A binder at this site has to reconcile different kinds of chemistry: hydrophobic side chains on the target's strands lie beside loops bearing hydroxyls, histidines and acidic groups, which are costly to bury without partners. The target is a DUF6287 domain-containing protein from Streptococcus, and the binder is an antibody Fv. Nothing here comes from the bench: structures and binding effects alike are computed.

Target sequence: MDISAIQNGDFSSVAGTWRNPTGIEFTFDKNGLVSDHSKISIEYAREIDHYLKASSVSKDGGAGAAIAFLPAGIPITMSVTSSSDNGYTDPSDTTQDRLWFGQQLINGHTDGFFYKVE

Starting design: VH: QVQLQQSGPRLVRPSQTLSLTCAISGDSVDSQLTLWSWIRQSPSRGLEWLGRTLPIPDWSNDYAVSVKSRITVNPDTSRNQFTLQLNSVTPEDTALYYCARKSVGASGLDIWGQGTLVTVSS VL: QSALTQPASVSGSPGQSITISCTGTSSNIGKYNYVSWYQQHPDKAPKVLLSEVSKRASGVSSRFSGSKSGNTASLTISGLQAEDQADYHCSSYAGSGVPVFGGGTKLTVL

A model of the two together, with the target as the first chain:
């Protein structure tokens, strides 16, 4: 996972299908999220705590979500929602690259984390 | 505050299509990472998940094997609601029907509609 | 015939602890940590108590706790109170994003 390239609009390092533990899937190509309804906005994307925060936004004006691009070894933090961390611990498998999608980071909940399928 | 309000007929004839509506307030049917689900309950089967729709990355549907050939769940962004259509009903489809919400990364099915008791009989 | 097996009923006295079991297979509870528990009072919709085996939903008392071992998940209610008298349902994912439910357990508080 190359978060500098992603921040510049090159999603090649995350291209492929990503799945959460409950079977929900997303697909990326080199240009971003493969979707008729949503896209990844990098306009305000920034590196925080060694991972990249960006946004998933609706093409149709509906609600959006936060996304984090999490390299292996790098935990997600409450900084993704601009909150101070008071005891949050990343519950994901940090030995792998992960994506996190969500509206809010909830302590202990894991189904917001997506792993690349083989 | 999110609320789900159900509507639809309470009596349906065998072989007809059962159609139920779940109206959403305080949230949007096209909210990303939100699964809009239908569940039914009967004394003989308990709670039975029927299916759901999910708006991200594209509208996608998933259905229980037991009803997969007969069910459709449709979102309606203009009315901020989602519907259940169950074709070719039999008396075995008599149940209390619920709509419910789950957000990815959240606690289970956290918001439920009030329930609609549907009877399938001649 | 529910995909997950729960006892039909359990009972306890105020102040006691009780445990409700939910037994599945190596394809659901044994494989995934996505067990949820729901409380249902008469004529009410189910209300989520726990998700992801042990994670309490917002506003749920710490008297409710969950665990799993092998193919069996457990809901424990400590300090039993009269208002705990309800039906309790477990659910688990069974692969491909599809949840399955237990048959439900009626808890009677004596």
């Amino acid at each position: 996972m190359d978060i500098s390239a992603i921040q510049n609009g090159d999603f090649s390092s995350v291209a492929g299908t990503w799945r959460n533990p409950t079977g929900i899937e997303f697909t990326f190509d080199k240009n971003g999220l493969v979707s008729d309804h949503s896209k990844i906005s990098i306009e305000y994307a920034r590196e925080i705590d060694h991972y990249l925060k960006a946004s998933s936004v609706s093409k149709d004006g509906g609600a959006g979500a936060a996304i984090a691009f999490l390299p292996a070894g790098i935990p997600i933090t409450m900084s993704v929602t601009s909150s101070s961390d008071n005891g949050y611990t990343d519950p994901s498998d940090t030995t792998q690259d992960r994506l996190w999608f969500g509206q809010q980071l909830i302590n202990g909940h894991t189904d917001g984390f997506f792993y690349k399928v083989e | 505050q999110v609320q789900l309000q159900q509507s639809g007929p309470r009596l349906v004839r065998p072989s007809q299509t059962l159609s139920l509506t779940c109206a959403i307030s305080g949230d949007s049917v096209d909210s990303q990472l939100t699964l809009w689900s239908w569940i039914r309950q009967s004394p003989s089967r308990g709670l039975e998940w029927l299916g759901r729709t999910l708006p991200i990355p594209d509208w996608s549907n998933d259905y229980a094997v037991s009803v997969k050939s007969r069910i459709t769940v449709n979102p309606d962004t203009s009315r901020n609601q989602f519907t259940l259509q169950l074709n070719s009903v039999t008396p075995e489809d008599t149940a209390l029907y619920y709509c419910a919400r789950k957000s990815v990364g959240a606690s289970g099915l956290d918001i439920w509609g009030q329930g609609t008791l549907v009877t399938v009989s001649s | 015939q529910s995909a997950l097996t729960q006892p039909a009923s359990v009972s306890g006295s105020p102040g006691q602890s009780i445990t409700i079991s939910c037994t599945g297979t190596s394809s659901n509870i044994g494989k995934y940590n996505y067990v949820s528990w729901y409380q249902q009072h008469p004529d009410k919709a189910p209300k989520v108590l726990l998700s992801e085996v042990s994670k309490r939903a917002s506003g749920v008392s710490s008297r409710f706790s969950g665990s799993k071992s092998g193919n069996t998940a457990s809901l424990t209610i400590s300090g039993l109170q009269a208002e705990d008298q309800a039906d309790y349902h477990c659910s688990s994912y069974a692969g491909s994003g599809v949840p399955v439910f237990g048959g439900g357990t009626k808890l009677t508080v004596l």

Numbering is sequential along each chain. Each trial mutates the incumbent, the best design so far, and is compared with it.

Trial 1. What does heavy-chain Gly105Thr do in CDR-H3?

Result: Predicted affinity falls sharply. The glycine backbone hydrogen-bonds to target Asp111, whereas the variant cannot be placed reliably. A branched side chain may crowd this spot or distort the loop.

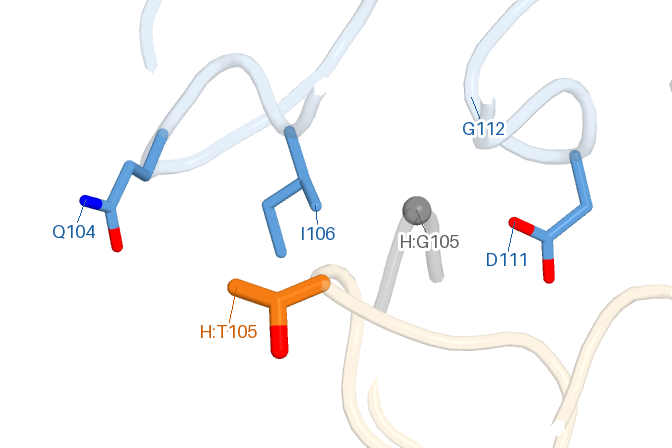
Heavy-chain Gly105Thr is overlaid on the earlier pose near target Asp111 and Gly112, with the old residue gray, the new one orange and the target blue. Dashes in these pictures mark polar contacts in a single prediction; a bond that most other predictions lack is treated as absent in the text.

Trial 2. How do heavy-chain Leu33Asn, Pro57Thr and Val104Asn fare together?

Result: The combination is computed to be strongly unfavorable. In the incumbent, Leu33 touches target Phe26 and Phe101, Pro57 meets target Phe26 and Ser35, and Val104 lies against target Asp111 and Phe114. The variant has no dependable pose. Polar groups probably suit these aromatic surfaces poorly, but no single mutation can be blamed.

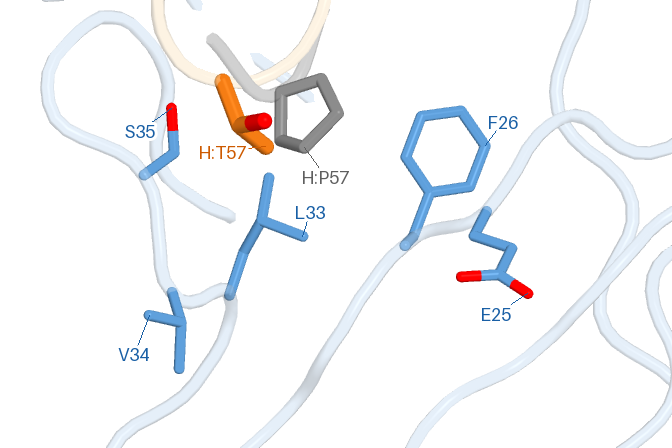
Heavy-chain Pro57Thr is overlaid on the earlier pose beside target Phe26 and Ser35.

Trial 3. What about heavy-chain Leu33Val in CDR-H1?

Result: The predicted effect is negative. Leucine reaches target Phe26 and Phe101. The shorter valine may fall short of them, though its placement is uncertain.

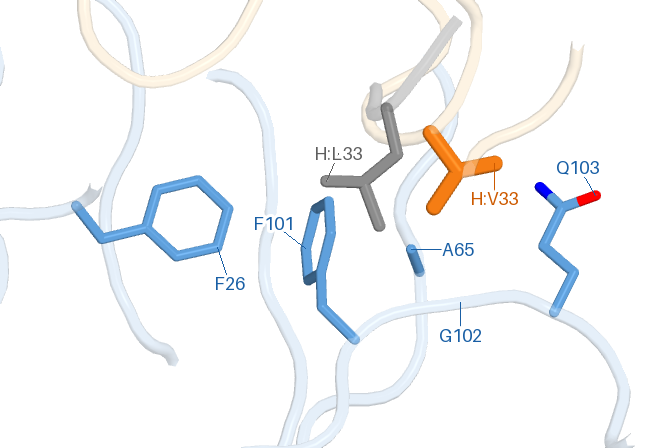
Heavy-chain Leu33Val is shown with target Phe26 and Phe101.

Trial 4. What follows from heavy-chain Leu35Ile in the same loop?

Result: This is a poorer predicted binder. Leucine rests on target Ile24, and no trustworthy pose emerges with isoleucine. Since the two are isomers, shape is the likely issue.

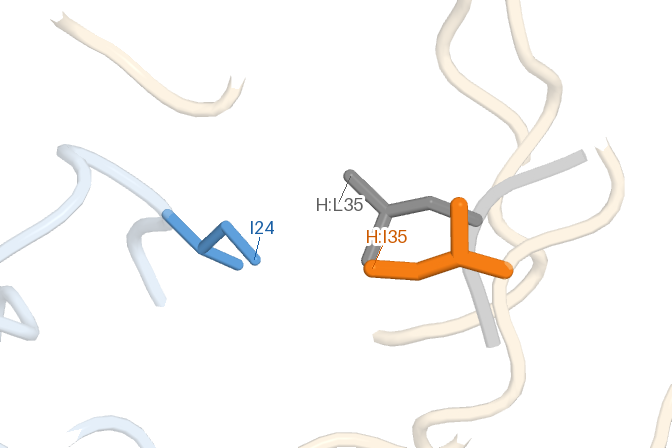
Heavy-chain Leu35Ile appears beside target Ile24.

Trial 5. How does heavy-chain Gln32Tyr, also in CDR-H1, compare?

Result: Predicted affinity drops steeply. Glutamine hydrogen-bonds to target Ser38 and Ser56 and touches target Gly64. A bulky ring may fit less well among these small residues, but the variant's contacts are unresolved.

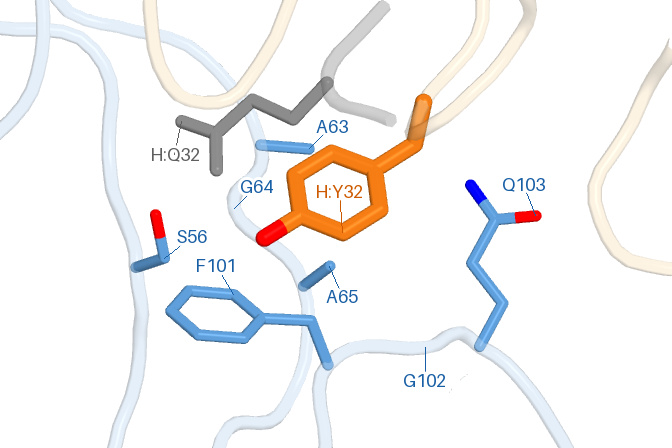
Heavy-chain Gln32Tyr is drawn with target Ser56, Gly64 and Phe101.

Trial 6. What happens with heavy-chain Ile56Phe in CDR-H2?

Result: Predicted affinity rises greatly, and the mutation is carried forward. Isoleucine contacts target Phe26 and Ser38; phenylalanine keeps both and reaches target Leu33 and Phe101. Heavy-chain Pro57 gains a backbone hydrogen bond to target Ser38, while heavy-chain Leu33 loses touch with target Phe26. The ring seems to fill this hydrophobic patch more completely.

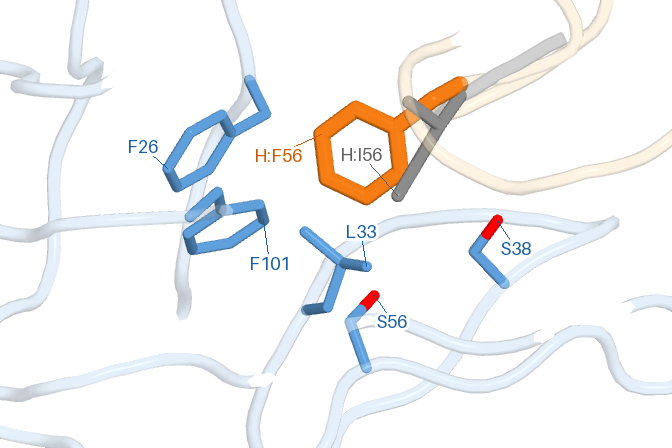
Heavy-chain Ile56Phe sits among target Phe26, Leu33, Ser38 and Phe101.

Trial 7. What does heavy-chain Ser103Val do in CDR-H3?

Result: It is computed to be favorable and joins the incumbent. Neither residue holds a steady target contact, so direct packing does not explain the gain. Elsewhere, heavy-chain Asp30 gains a hydrogen bond to target Ser58 and approaches the like-charged target Asp60. Valine may act through loop shape.

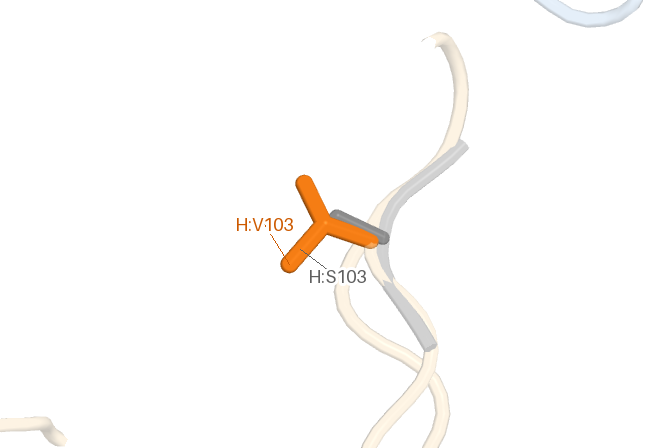
Heavy-chain Ser103Val is shown with no target residue near enough to draw.

Trial 8. How does heavy-chain Gln32Tyr fare on this incumbent?

Result: The predicted effect is negative. Tyrosine keeps the hydrogen bond to target Ser38, packs more widely and bonds to the backbone of target Val57 and Ser58. However, glutamine's bonds to target Ser56 and Ala63 disappear, as do those from heavy-chain Asp30 to target Ser58 and light-chain Ser51 to target His109. The extra packing apparently does not repay the disturbed polar network.

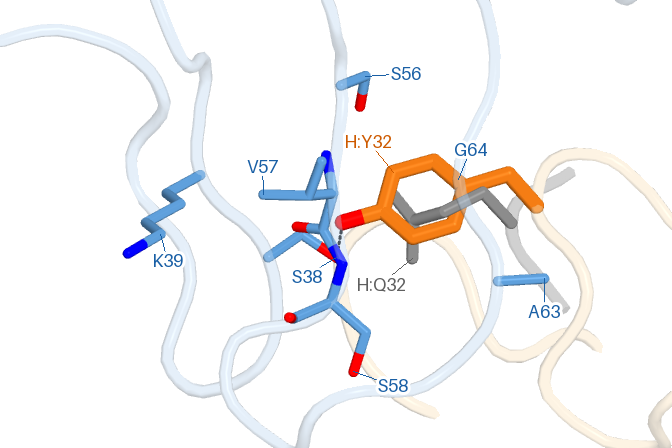
Heavy-chain Gln32Tyr appears with target Ser38, Ser56, Val57 and Ser58.

Trial 9. What is the effect of light-chain Glu52Leu in CDR-L2?

Result: The variant is a far poorer predicted binder. Glutamate sits near the negative charge of target Asp111, yet hydrogen-bonds to its backbone and to target Thr110. Leucine retains only the packing against target His109, and light-chain Ser51 and Lys55 lose contacts with that loop. The hydrogen bonds seem to outweigh any repulsion.

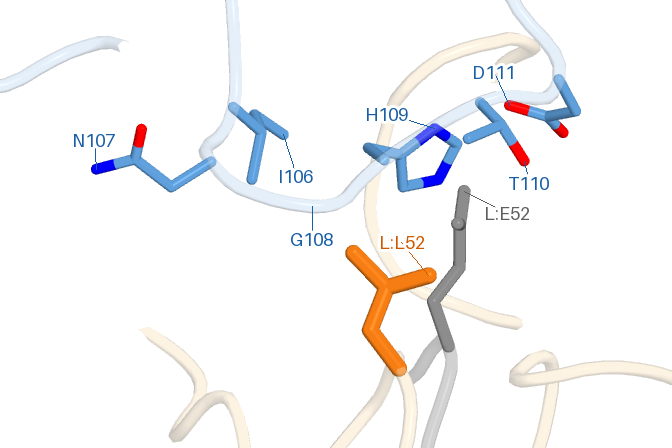
Light-chain Glu52Leu faces target His109, Thr110 and Asp111.

Trial 10. What if light-chain Tyr34Asn, Glu52Gln and Gly97His come together?

Result: Predicted affinity falls. Tyr34 in CDR-L1 covers target Pro21, Thr22 and Asp111 and hydrogen-bonds to target Thr110; asparagine makes no lasting contact. Gln52 touches target His109 but lacks glutamate's hydrogen bonds. In CDR-L3, His97 lies against target Thr22 and Gly23, where glycine only grazes the threonine. The losses probably dominate, though the effects cannot be separated.

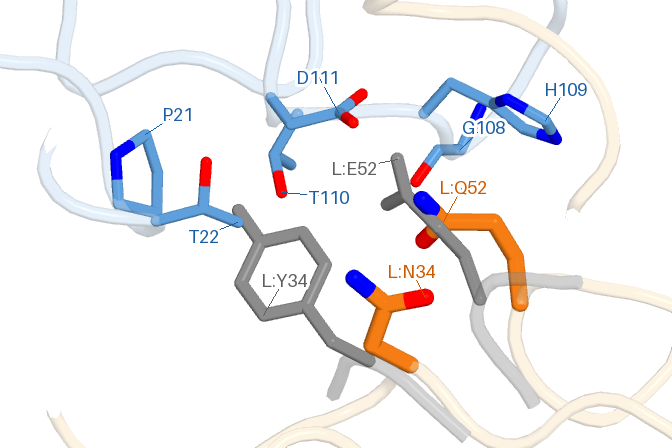
Light-chain Glu52Gln and Tyr34Asn are drawn with target Pro21, Thr22, Thr110 and Asp111.

Trial 11. How does heavy-chain Phe56Tyr fare alongside light-chain Tyr34Met and Lys55Arg?

Result: The predicted effect is strongly negative. Tyr56 leaves target Phe26, Leu33 and Phe101 for nearby serines, hydrogen-bonding to target Ser56, perhaps because its hydroxyl resists burial. Met34 keeps only target Asp111. Arg55 in CDR-L2 trades target Gly108 for Ile106 and Asn107 while retaining His109. New packing elsewhere does not compensate, and each mutation's share is unknown.

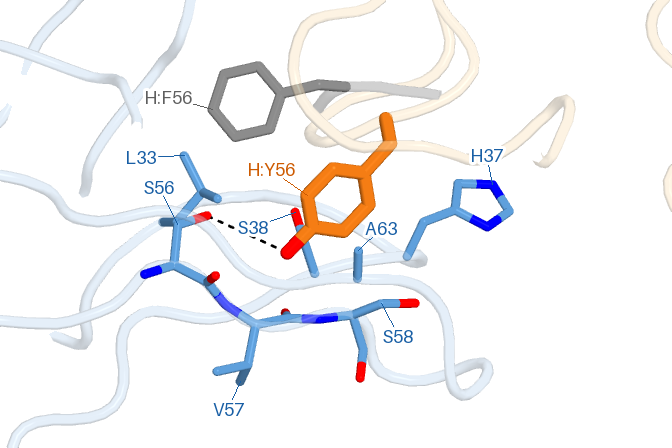
Heavy-chain Phe56Tyr is shown near target Ser38, Ser56 and Ser58.

Trial 12. What comes of heavy-chain Gly105Ser?

Result: It is computed to be unfavorable. The backbone hydrogen bond to target Asp111 survives, though heavy-chain Asp30 loses its bond to target Ser58. Together with the threonine result, this suggests a position that prefers glycine's small size or flexibility.

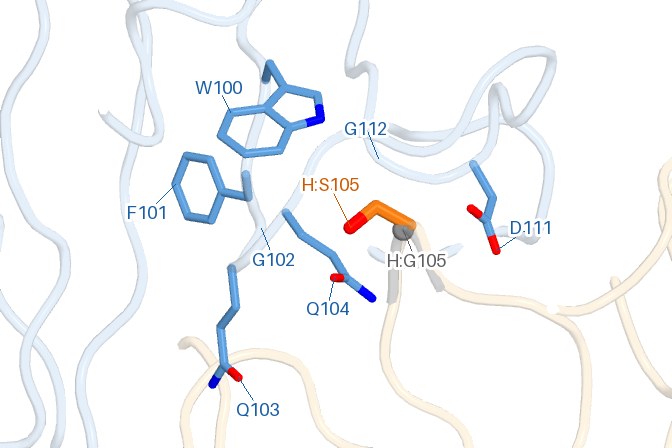
Heavy-chain Gly105Ser appears with target Gln104, Asp111 and Gly112.

Trial 13. What does heavy-chain Asp58Lys do in CDR-H2?

Result: Predicted affinity falls a long way. Although close to the like-charged target Asp36, aspartate hydrogen-bonds to target Ser35 and the backbone of target Asp36 and His37. The variant gives no reliable pose. Lysine's side chain cannot accept hydrogen bonds, which may matter more than its complementary charge.

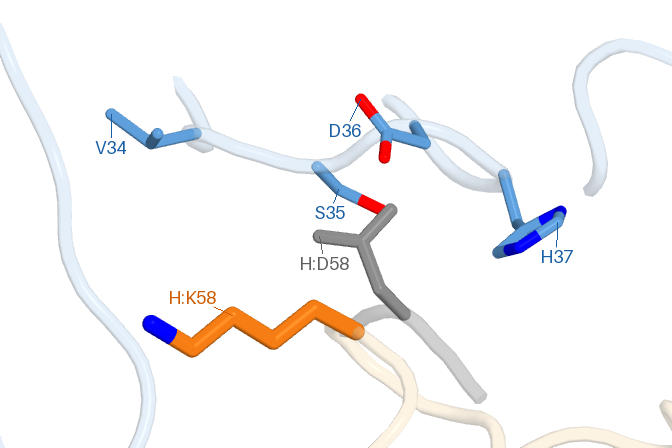
Heavy-chain Asp58Lys lies beside target Ser35, Asp36 and His37.

Trial 14. How about heavy-chain Asp30Tyr in CDR-H1?

Result: This makes a poorer predicted binder. Aspartate hydrogen-bonds to target His37 and Ser58, while tyrosine only leans on target Asp60. Removing the neighboring like charges is apparently not enough to offset that exchange.

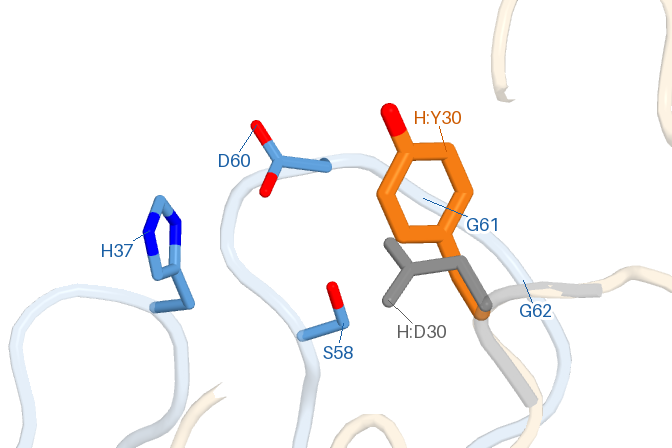
Heavy-chain Asp30Tyr is drawn with target His37, Ser58 and Asp60.

Trial 15. What happens with heavy-chain Asp30Asn plus light-chain Lys55Leu and Pro99Trp?

Result: The predicted effect is positive, and all three are kept. Asn30 removes the charge near target Asp60 but only brushes target His37 and Ser58. Leu55 preserves lysine's packing against target Gly108 and His109. Trp99 reaches target Thr22, where proline has no steady contact. Light-chain Tyr93 gains a hydrogen bond to that threonine's backbone, while light-chain Ser51 loses its bond to target His109. Added packing and reduced repulsion may both help, but no mutation can be credited alone.

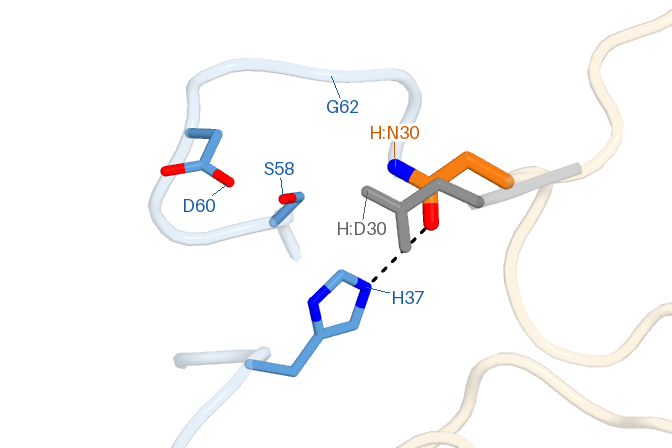
Heavy-chain Asp30Asn is shown near target His37, Ser58 and Asp60.

Trial 16. What does heavy-chain Ser107Gly do in CDR-H3?

Result: Predicted affinity is essentially unchanged, and the incumbent stays. Both residues merely skim target His109, so the hydroxyl seems to contribute little.

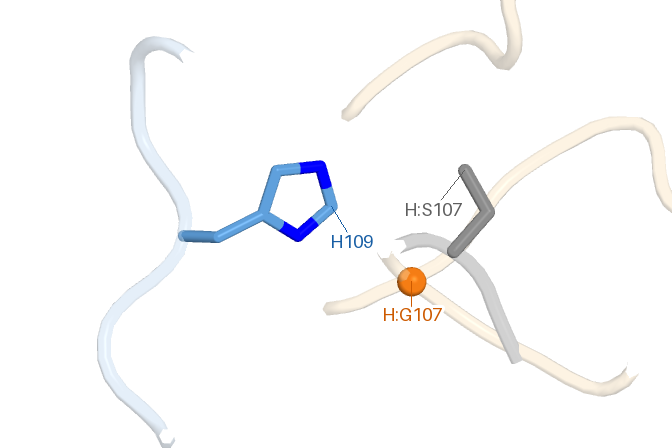
Heavy-chain Ser107Gly appears beside target His109.

The best design overall comes from trial 15 and is a far better predicted binder than the start, with a confidently modelled interface. It carries heavy-chain Asp30Asn, Ile56Phe and Ser103Val, and light-chain Lys55Leu and Pro99Trp.

Final design: VH: QVQLQQSGPRLVRPSQTLSLTCAISGDSVNSQLTLWSWIRQSPSRGLEWLGRTLPFPDWSNDYAVSVKSRITVNPDTSRNQFTLQLNSVTPEDTALYYCARKVVGASGLDIWGQGTLVTVSS VL: QSALTQPASVSGSPGQSITISCTGTSSNIGKYNYVSWYQQHPDKAPKVLLSEVSLRASGVSSRFSGSKSGNTASLTISGLQAEDQADYHCSSYAGSGVWVFGGGTKLTVL

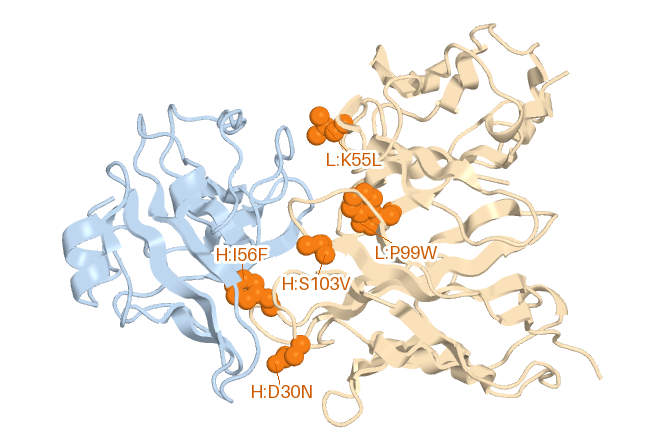
The whole final complex shows the target in pale blue and the binder in pale orange, with side chains that differ from the start as orange spheres.

Against the hydrophobic patch around target Phe26 and Phe101, the predictions favor nonpolar residues of the right shape: heavy-chain Phe56, supported by Leu33 and Pro57. They also prefer leucine at heavy-chain 35 and valine at heavy-chain 103, although neither has a steady target contact in the final design.

Around that patch, they favor hydrogen-bonding partners: heavy-chain Gln32 for target Ser38 and Ser56, heavy-chain Asp58 for the target's Ser35 loop, and light-chain Tyr34 and Glu52 for target Thr110. Target Asp111 takes a salt bridge from heavy-chain Lys102 and a backbone bond from heavy-chain Gly105. Heavy-chain Asn30 with light-chain Leu55 and Trp99 is favored as a set.

The predictions argue against polar substitutions over the aromatic patch, tyrosine at heavy-chain 30 or 32, a side chain at heavy-chain 105, and replacing heavy-chain Asp58 or light-chain Glu52 merely because a target acid lies nearby.